# Side-chain edits in an antibody Fv against holo-[acyl-carrier protein] synthase

The target is holo-[acyl-carrier protein] synthase, with the sequence: MADGLQTVKNWILDRHPERDDIAPDLDLIENRLIDSLSFVEFVFLLEQESGTAIQMETLEVESIRTLGAIEQHFFKAPAEVQA

The starting Fv, numbered sequentially along each chain, is: VH: QVQLVQSGAEVKKPGASVKVSCKGSGYTFTFYATHWVRQAPGQRLEWIGEIFPLLDMLKYNQKFKGRVTLTVDISASTAYMELSSLRSEDTAVYYCARLLAFYYGWIWGQGTLVTVSS VL: DVVMTQSPLSLPVTPGEPASISCRSSQSRLYSNGNIYLNWYLQKPGQSPQLLIYGDSNRASGVPDRFSGSGSGTDFTLKISRVEAEDVGVYYCMQMSSYASTFGQGTKVEIK

Predicted starting complex, target first:
């Protein structure tokens, strides 16, 4: 993982020094790794690292719930998914 | 433009409950946390808690545990703070506030005076 | 809990002169990502608090440039380079964390 996803993961870990790592299926919201204080900054980071403009009105919470979901929704190109 | 408009002043007796509303406009209500703060006469601002509808997340100041309930009505873009078992020291102005996008500061409602007296 | 301590608690000022308000936190507000979640608010008489400074040193929209914020991990300062009559009120520093938000005691600025 040497891409924008690793940058997002590291950003989360930097804010939570009690954790060594985040499994791809760990719920970021239930574990308070993303919360109200960090949310806007998180969305901006996600836009920057994925190159995707994010419309807050259409953002589905499940797309950001885990690192696996973030990878699928923001870091895999739709055309390349079929290949 | 973002606005937070609170319900009017309340006079309550000790032991009663009060429910203060905070209607937000000019933003997508679910995407921002609503904070609640109070200020007793001559006292500092005191954070009560927050509710963040998008993530279904609640935080409470431990001082108020068991007496405060924060809720939202998403269709009405309105947050509510209910404080039960009122005491005279709960007399205060109660504020709602919302986190500014791109800034880590808050914008505030106009305040709601709650007076608890016998 | 992070305790925020302001000084002075009362600050009589002469219009046209500078003013300085200090805020100390019981724990560092500098996060590993470089962010500081420290704000300054002004509560004018009869009004709700208004944001002046966010993130230690950034002026909120519409705030005059005579207001400036600075600080380190535990020690923060709000400066008013030239006080005007409309600057009277109570100034609060505030910290935000994942667990709670806390305020300083307030500094009452008034014309002497």

All structures and outcomes below are computed, so they are plausible predictions that no experiment has confirmed.

## 1. VL N35H

VL N35H is predicted to be tolerated, with no gain over the starting Fv, which remains the parent. The asparagine hydrogen-bonds to target E41, whereas histidine only grazes it, and the bond from VH Y104 to the same glutamate also disappears. Neither bond therefore seems essential.

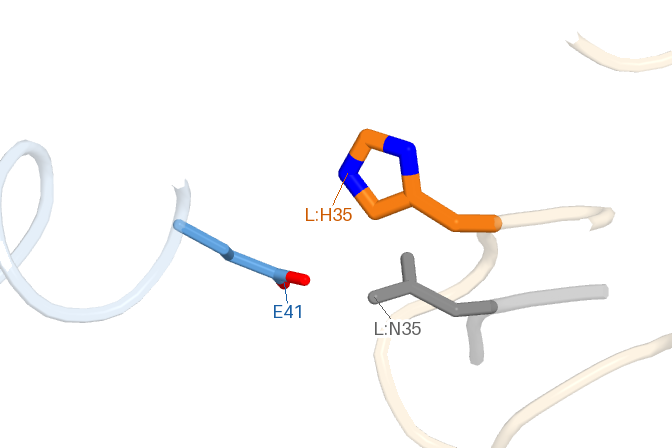
VL N35H beside target E41, with the old side chain in gray, the new one in orange and the target in blue. The close-ups each come from a single predicted structure, whose polar contacts are dashed; a bond that most other predictions lack is treated as absent in the text.

## 2. VH F52I + VH F102P

With VH F52I + VH F102P, predicted binding is essentially unchanged, and the parent is kept. In CDR-H2, VH F52 lies against target D35, S36 and F39, but isoleucine reaches only S36. In CDR-H3, proline gives up the packing on target V40 and F44. New contacts from VH T28 to target M56 and E57, and from VH F31 to target F39, may offset these losses.

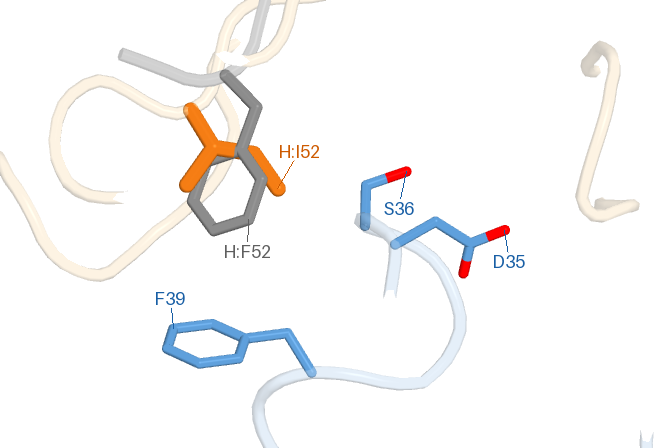
VH F52I with target D35, S36 and F39.

## 3. VH F102A + VL N33D

VH F102A + VL N33D is expected to have little effect on affinity and is not carried forward. Alanine loses the phenyl ring's contacts with target V40 and F44. The aspartate turns a glancing contact with target R15 into a salt bridge, but sits near the like charge of target E41, which loses its hydrogen bond to VL Y37. Gains and costs may cancel.

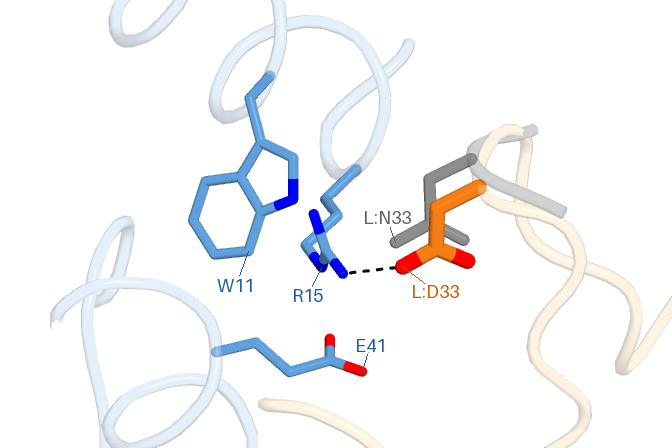
VL N33D with target W11, R15 and E41.

## 4. VH F31D + VH F52I

VH F31D + VH F52I is predicted to be severely damaging, so the parent stands. No reliable bound arrangement emerges. In the parent, VH F31 rests on target M56 and E57, and VH F52 on target D35, S36 and F39. Since design 2 tolerates the isoleucine, the likely cause is the new carboxylate near target E57 or the loss of both rings together.

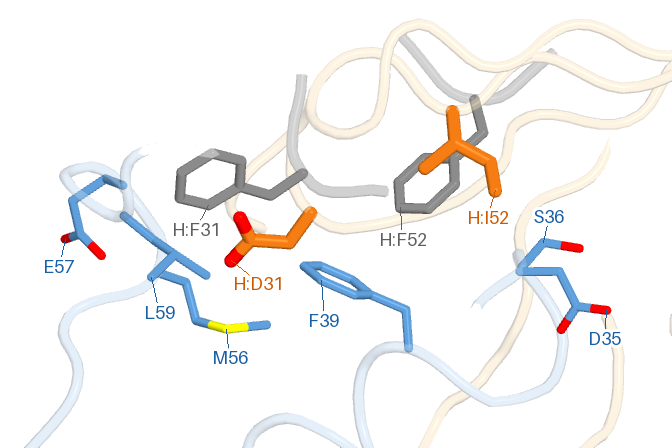
VH F31D + VH F52I with target D35, S36, F39, M56, E57 and L59.

## 5. VL N35E + VL M96I

Predicted binding stays about level after VL N35E + VL M96I, and neither edit is retained. Isoleucine preserves the methionine's nonpolar contact with target L37. Glutamate replaces a hydrogen bond to target E41 with a neighbouring negative charge, and VL Y37 also loses its bond there. Polar pairing with target E41 again appears dispensable, although added packing by VH F31 and VH F102 may compensate.

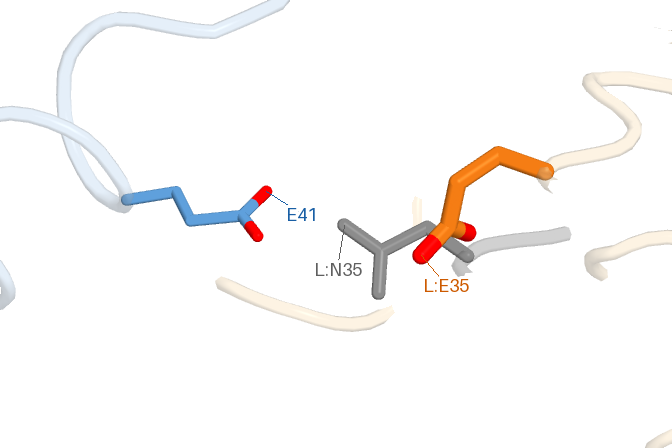
VL N35E with target E41.

## 6. VH F102M

VH F102M is predicted to be neutral and leaves the parent in place. Methionine keeps the contact with target F44 but not the one with target V40. Together with the proline and alanine designs, this suggests that the starting Fv does not depend on an aromatic ring here.

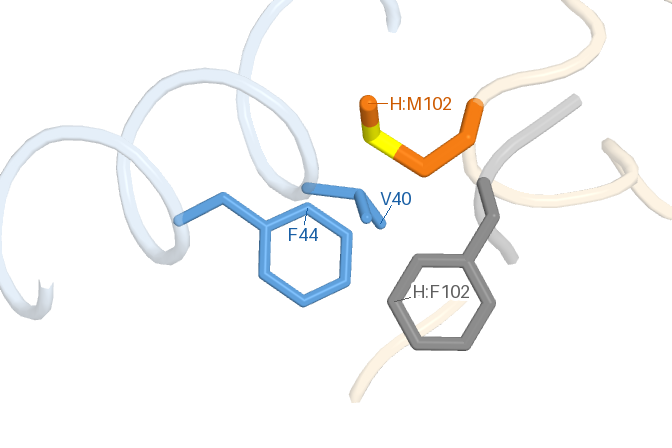
VH F102M with target V40 and F44.

## 7. VH A33Y

VH A33Y is expected to reduce affinity sharply and is discarded. The alanine only brushes target S36, and the tyrosine design cannot be placed on the target with confidence. A large ring probably does not fit here: a residue with few contacts does not necessarily have free space around it.

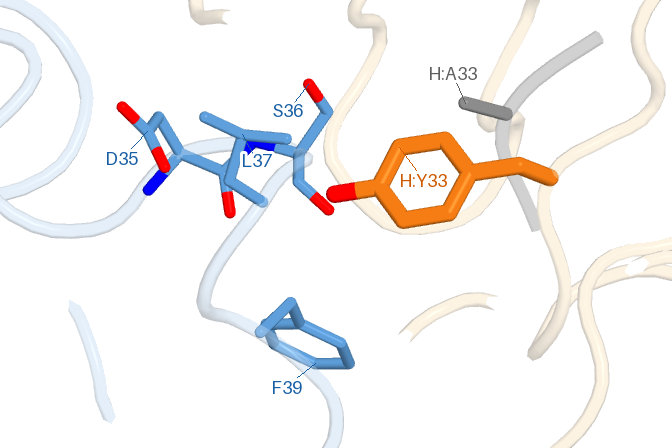
VH A33Y with target D35, S36, L37 and F39.

## 8. VL N33K + VL Y37K

The pair VL N33K + VL Y37K is predicted to be tolerated, without displacing the parent. VL K33 forms a salt bridge with target D14, where the asparagine makes only marginal contacts nearby. VL K37 loses the tyrosine's hydrogen bonds to target R15 and E41 and its packing on target R15 and L37. The new bridge may compensate, as may VH Y104, which now meets target L37.

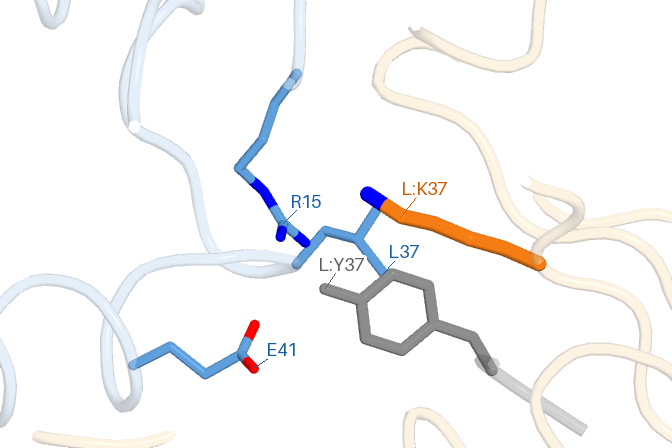
VL Y37K with target R15, L37 and E41.

## 9. VH T30W + VH Y104K

VH T30W + VH Y104K is expected to enhance affinity, and this design becomes the parent. Threonine has no stable target contact, while tryptophan skims target M56, E57 and L59. Lysine abandons the tyrosine's hydrogen bond and packing with target E41. The benefit may be indirect, since VH F31, Y32 and L99 gain nonpolar contacts with target F39, V40 and L37, respectively. Neither edit can be credited alone.

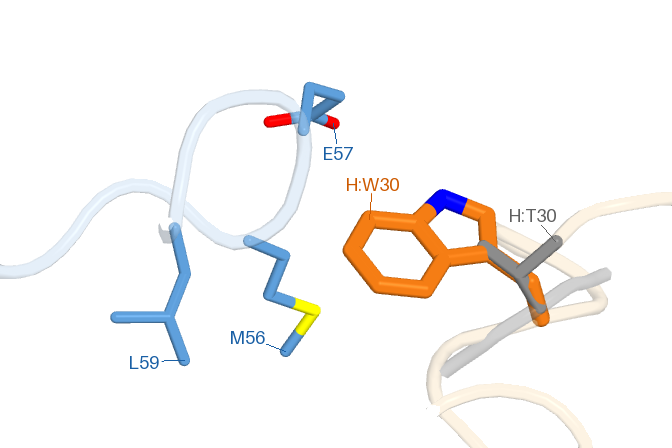
VH T30W with target M56, E57 and L59.

## 10. VH F31K

Predicted binding is reduced by VH F31K, which is set aside. In the parent, the phenylalanine sits in a hydrophobic patch formed by target F39, V43, M56 and L59. Lysine retains only target M56, and other VH contacts with target I29, F44 and V61 lapse. A flexible, charged chain seems a poor substitute for a ring on this surface, consistent with the aspartate in design 4.

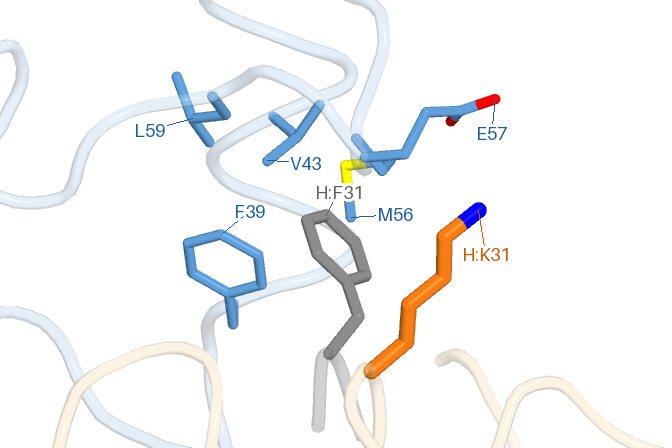
VH F31K with target F39, V43, M56, E57 and L59.

## 11. VH D56G + VL A100G

VH D56G + VL A100G is predicted to be advantageous, and both edits pass into the parent. Neither position has a lasting target contact before or after, and VL Y37 loses its hydrogen bond to target R15, so the contacts do not explain the gain. Glycine may allow CDR-H2 or CDR-L3 a more comfortable backbone conformation.

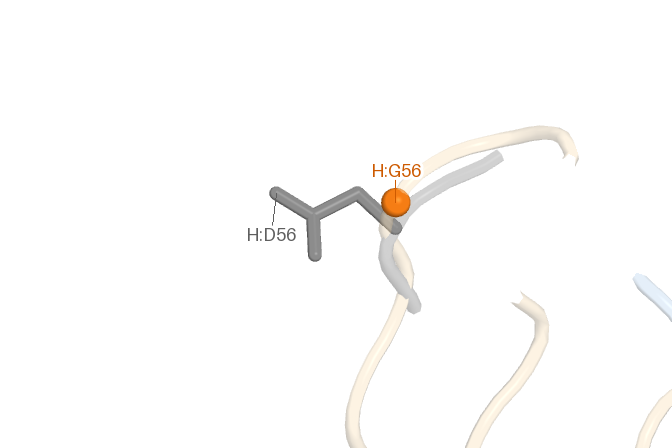
VH D56G, with no target residue near enough to be drawn.

## 12. VH L55P + VL R29K

After VH L55P + VL R29K, predicted binding is greatly reduced, and the parent is retained. VH L55 nestles against target I29, I34, D35 and F39, whereas proline merely grazes target V61. VH F52 also loses contact with target D35. VL position 29 has no steady target contact in either form, so lost hydrophobic packing or a distorted CDR-H2 is the likelier cause, though the edits are not separated.

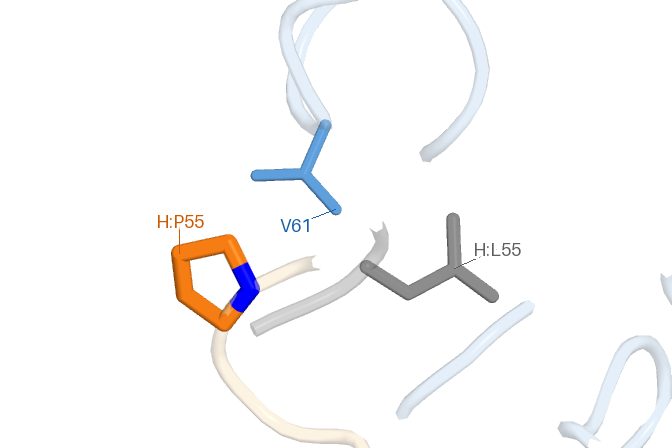
VH L55P with target V61, the parent being laid onto the new pose.

## 13. VH E50M + VH L55W

A large loss of affinity is expected from VH E50M + VH L55W, and the design is dropped. It yields no dependable model of the complex. Methionine cannot reproduce the glutamate's hydrogen bond to target S36, and tryptophan may be too bulky for the leucine's place among target I29, I34, D35 and F39. Either edit, or both, could be responsible.

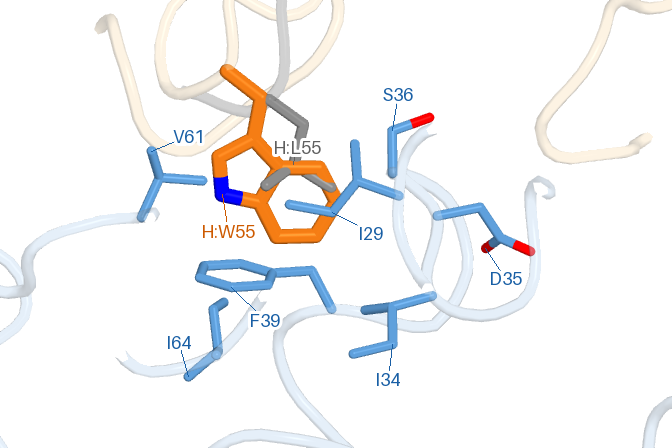
VH L55W with target I29, I34, D35, S36, F39, V61 and I64.

## 14. VH L99I + VH F102P

VH L99I + VH F102P is predicted to be damaging and is not adopted. Leucine packs against target L37, which the β-branched isoleucine scarcely reaches. Proline keeps target V40 and E41 but loses F44, and neighbouring VH Y103 parts from target L37 and S38. Because the same proline is tolerated in design 2, albeit in another background, poorer coverage of target L37 is a plausible explanation.

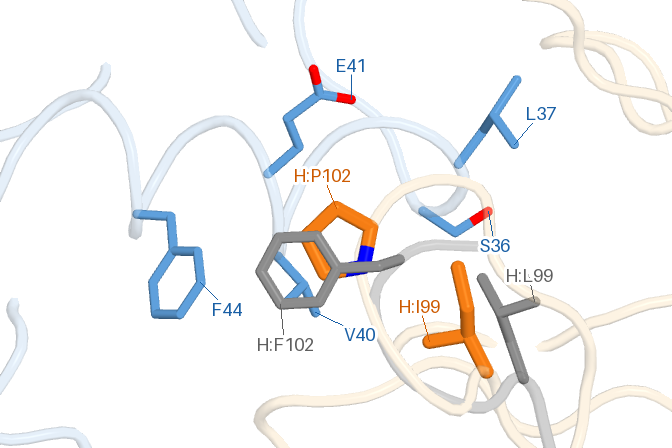
VH L99I + VH F102P with target S36, L37, V40, E41 and F44.

## 15. VH L58W + VH A101Q

VH L58W + VH A101Q is expected to reduce affinity substantially, so the parent stays. Tryptophan, like leucine, hardly meets target R32, and glutamine packs more fully on target V40 than alanine does. However, target D35 loses both its salt bridge to VH K59 and its contact with VH F52. The added bulk may shift the Fv away from this aspartate.

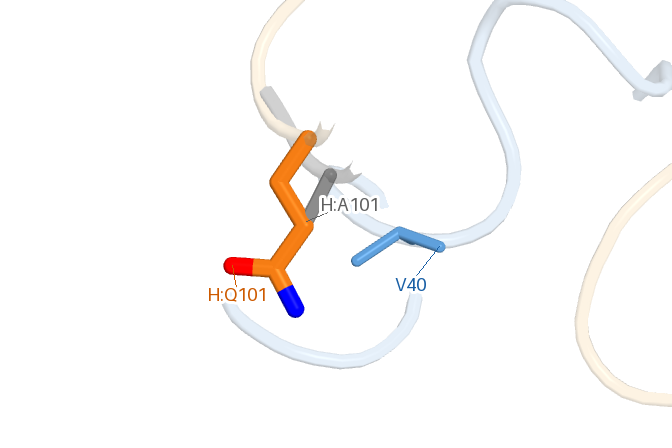
VH A101Q with target V40.

## 16. VH F52R + VL R29L

The combination VH F52R + VL R29L is predicted to be highly damaging and is not kept. Its placement on the target is too uncertain to supply contacts. In the parent, VL R29 makes no stable target contact, while VH F52 covers target D35, S36 and F39. Arginine might pair with the aspartate, but burying its long, charged side chain probably costs more than the nonpolar isoleucine of design 2 does.

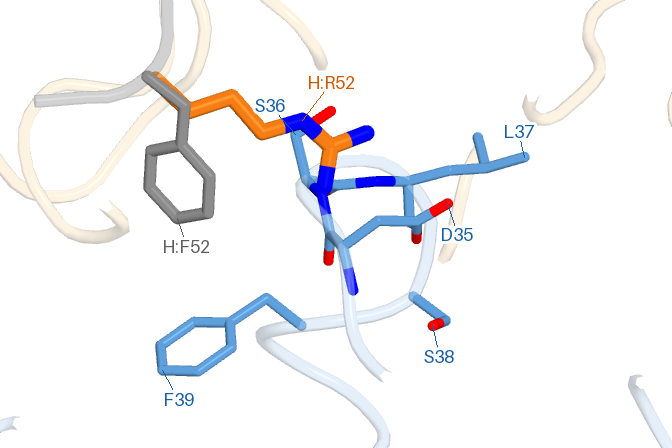
VH F52R laid onto the parent's pose, with target D35, S36, L37, S38 and F39.

## 17. VH T28V

Predicted binding is improved by VH T28V, which gives the new parent. Threonine contacts target E57 alone, whereas valine also packs against target M56. The edit exchanges a hydroxyl for a methyl group with little change in shape, which probably suits the nonpolar methionine side chain.

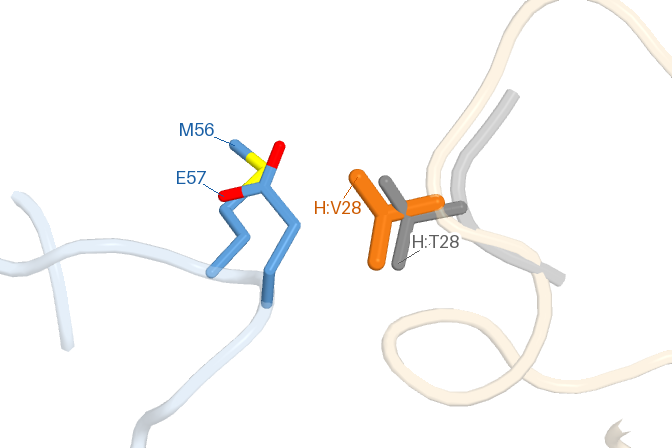
VH T28V with target M56 and E57.

## 18. VH M57I + VL I36T

VH M57I + VL I36T leaves predicted binding about the same, and the parent is unchanged. Methionine lies against target I29, R32 and D35, but isoleucine touches this loop only lightly. VL position 36 has no steady target contact either way. Target D35 loses contacts with VH F52 and VL S98, perhaps balanced by a new hydrogen bond from VH W30 to the backbone of target M56.

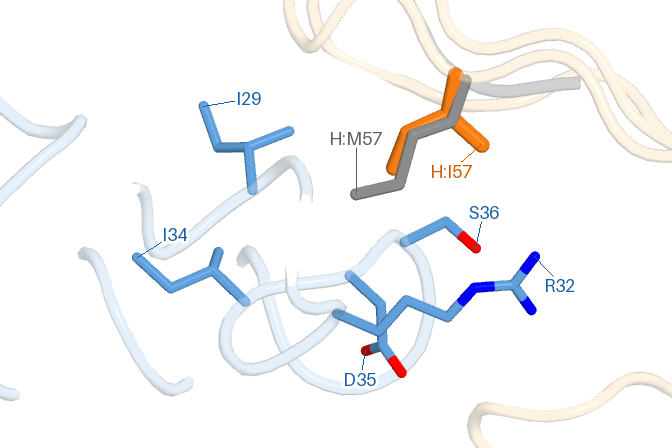
VH M57I with target I29, R32, I34, D35 and S36.

## The resulting Fv and what the predictions favor

Design 17 is the best overall, carrying VH T28V + VH T30W + VH D56G + VH Y104K + VL A100G. Its predicted binding is much better than that of the starting Fv, and its interface is modelled with moderate confidence.

Its sequence is: VH: QVQLVQSGAEVKKPGASVKVSCKGSGYVFWFYATHWVRQAPGQRLEWIGEIFPLLGMLKYNQKFKGRVTLTVDISASTAYMELSSLRSEDTAVYYCARLLAFYKGWIWGQGTLVTVSS VL: DVVMTQSPLSLPVTPGEPASISCRSSQSRLYSNGNIYLNWYLQKPGQSPQLLIYGDSNRASGVPDRFSGSGSGTDFTLKISRVEAEDVGVYYCMQMSSYGSTFGQGTKVEIK

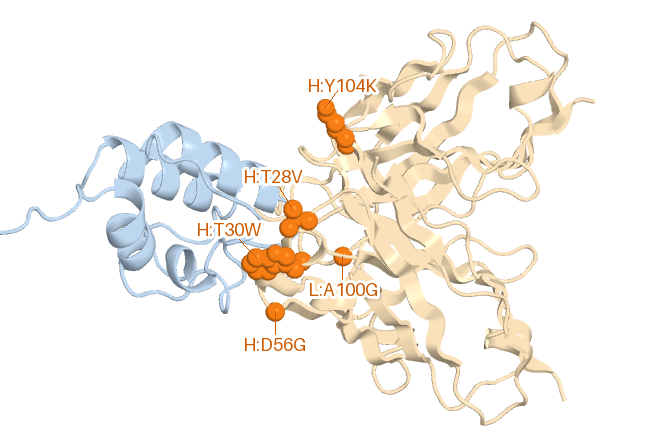
The whole final complex, with the target in pale blue, the Fv in pale orange and side chains that differ from the start as orange spheres.

The predictions favor a binder that covers the target's hydrophobic surface, mainly through VH. In CDR-H1, this means an aromatic ring at VH 31 against target F39, V43 and M56, and a small nonpolar residue at VH 28 beside target M56. In CDR-H2, it means a hydrophobic side chain at VH 52 and a leucine-sized one at VH 55, against target F39 and the preceding loop. Target L37 is best kept covered, here by VH L99, VH Y103, VL Y37 and VL M96.

The polar contacts that appear worth preserving join VH K59 to target D35 and VH E50 to target S36, although neither is tested alone. Hydrogen bonds to target E41 seem dispensable, and CDR-L1 and VH 102 accept varied side chains in the starting Fv. VH W30 with VH K104, and the two glycines, are supported only as pairs.

The predictions disfavor charge at VH 31 and bulk at VH 33. On the weaker evidence of paired edits, they also argue against arginine at VH 52, proline or tryptophan at VH 55, β-branching at VH 99, and enlarging VH 58 and VH 101 together.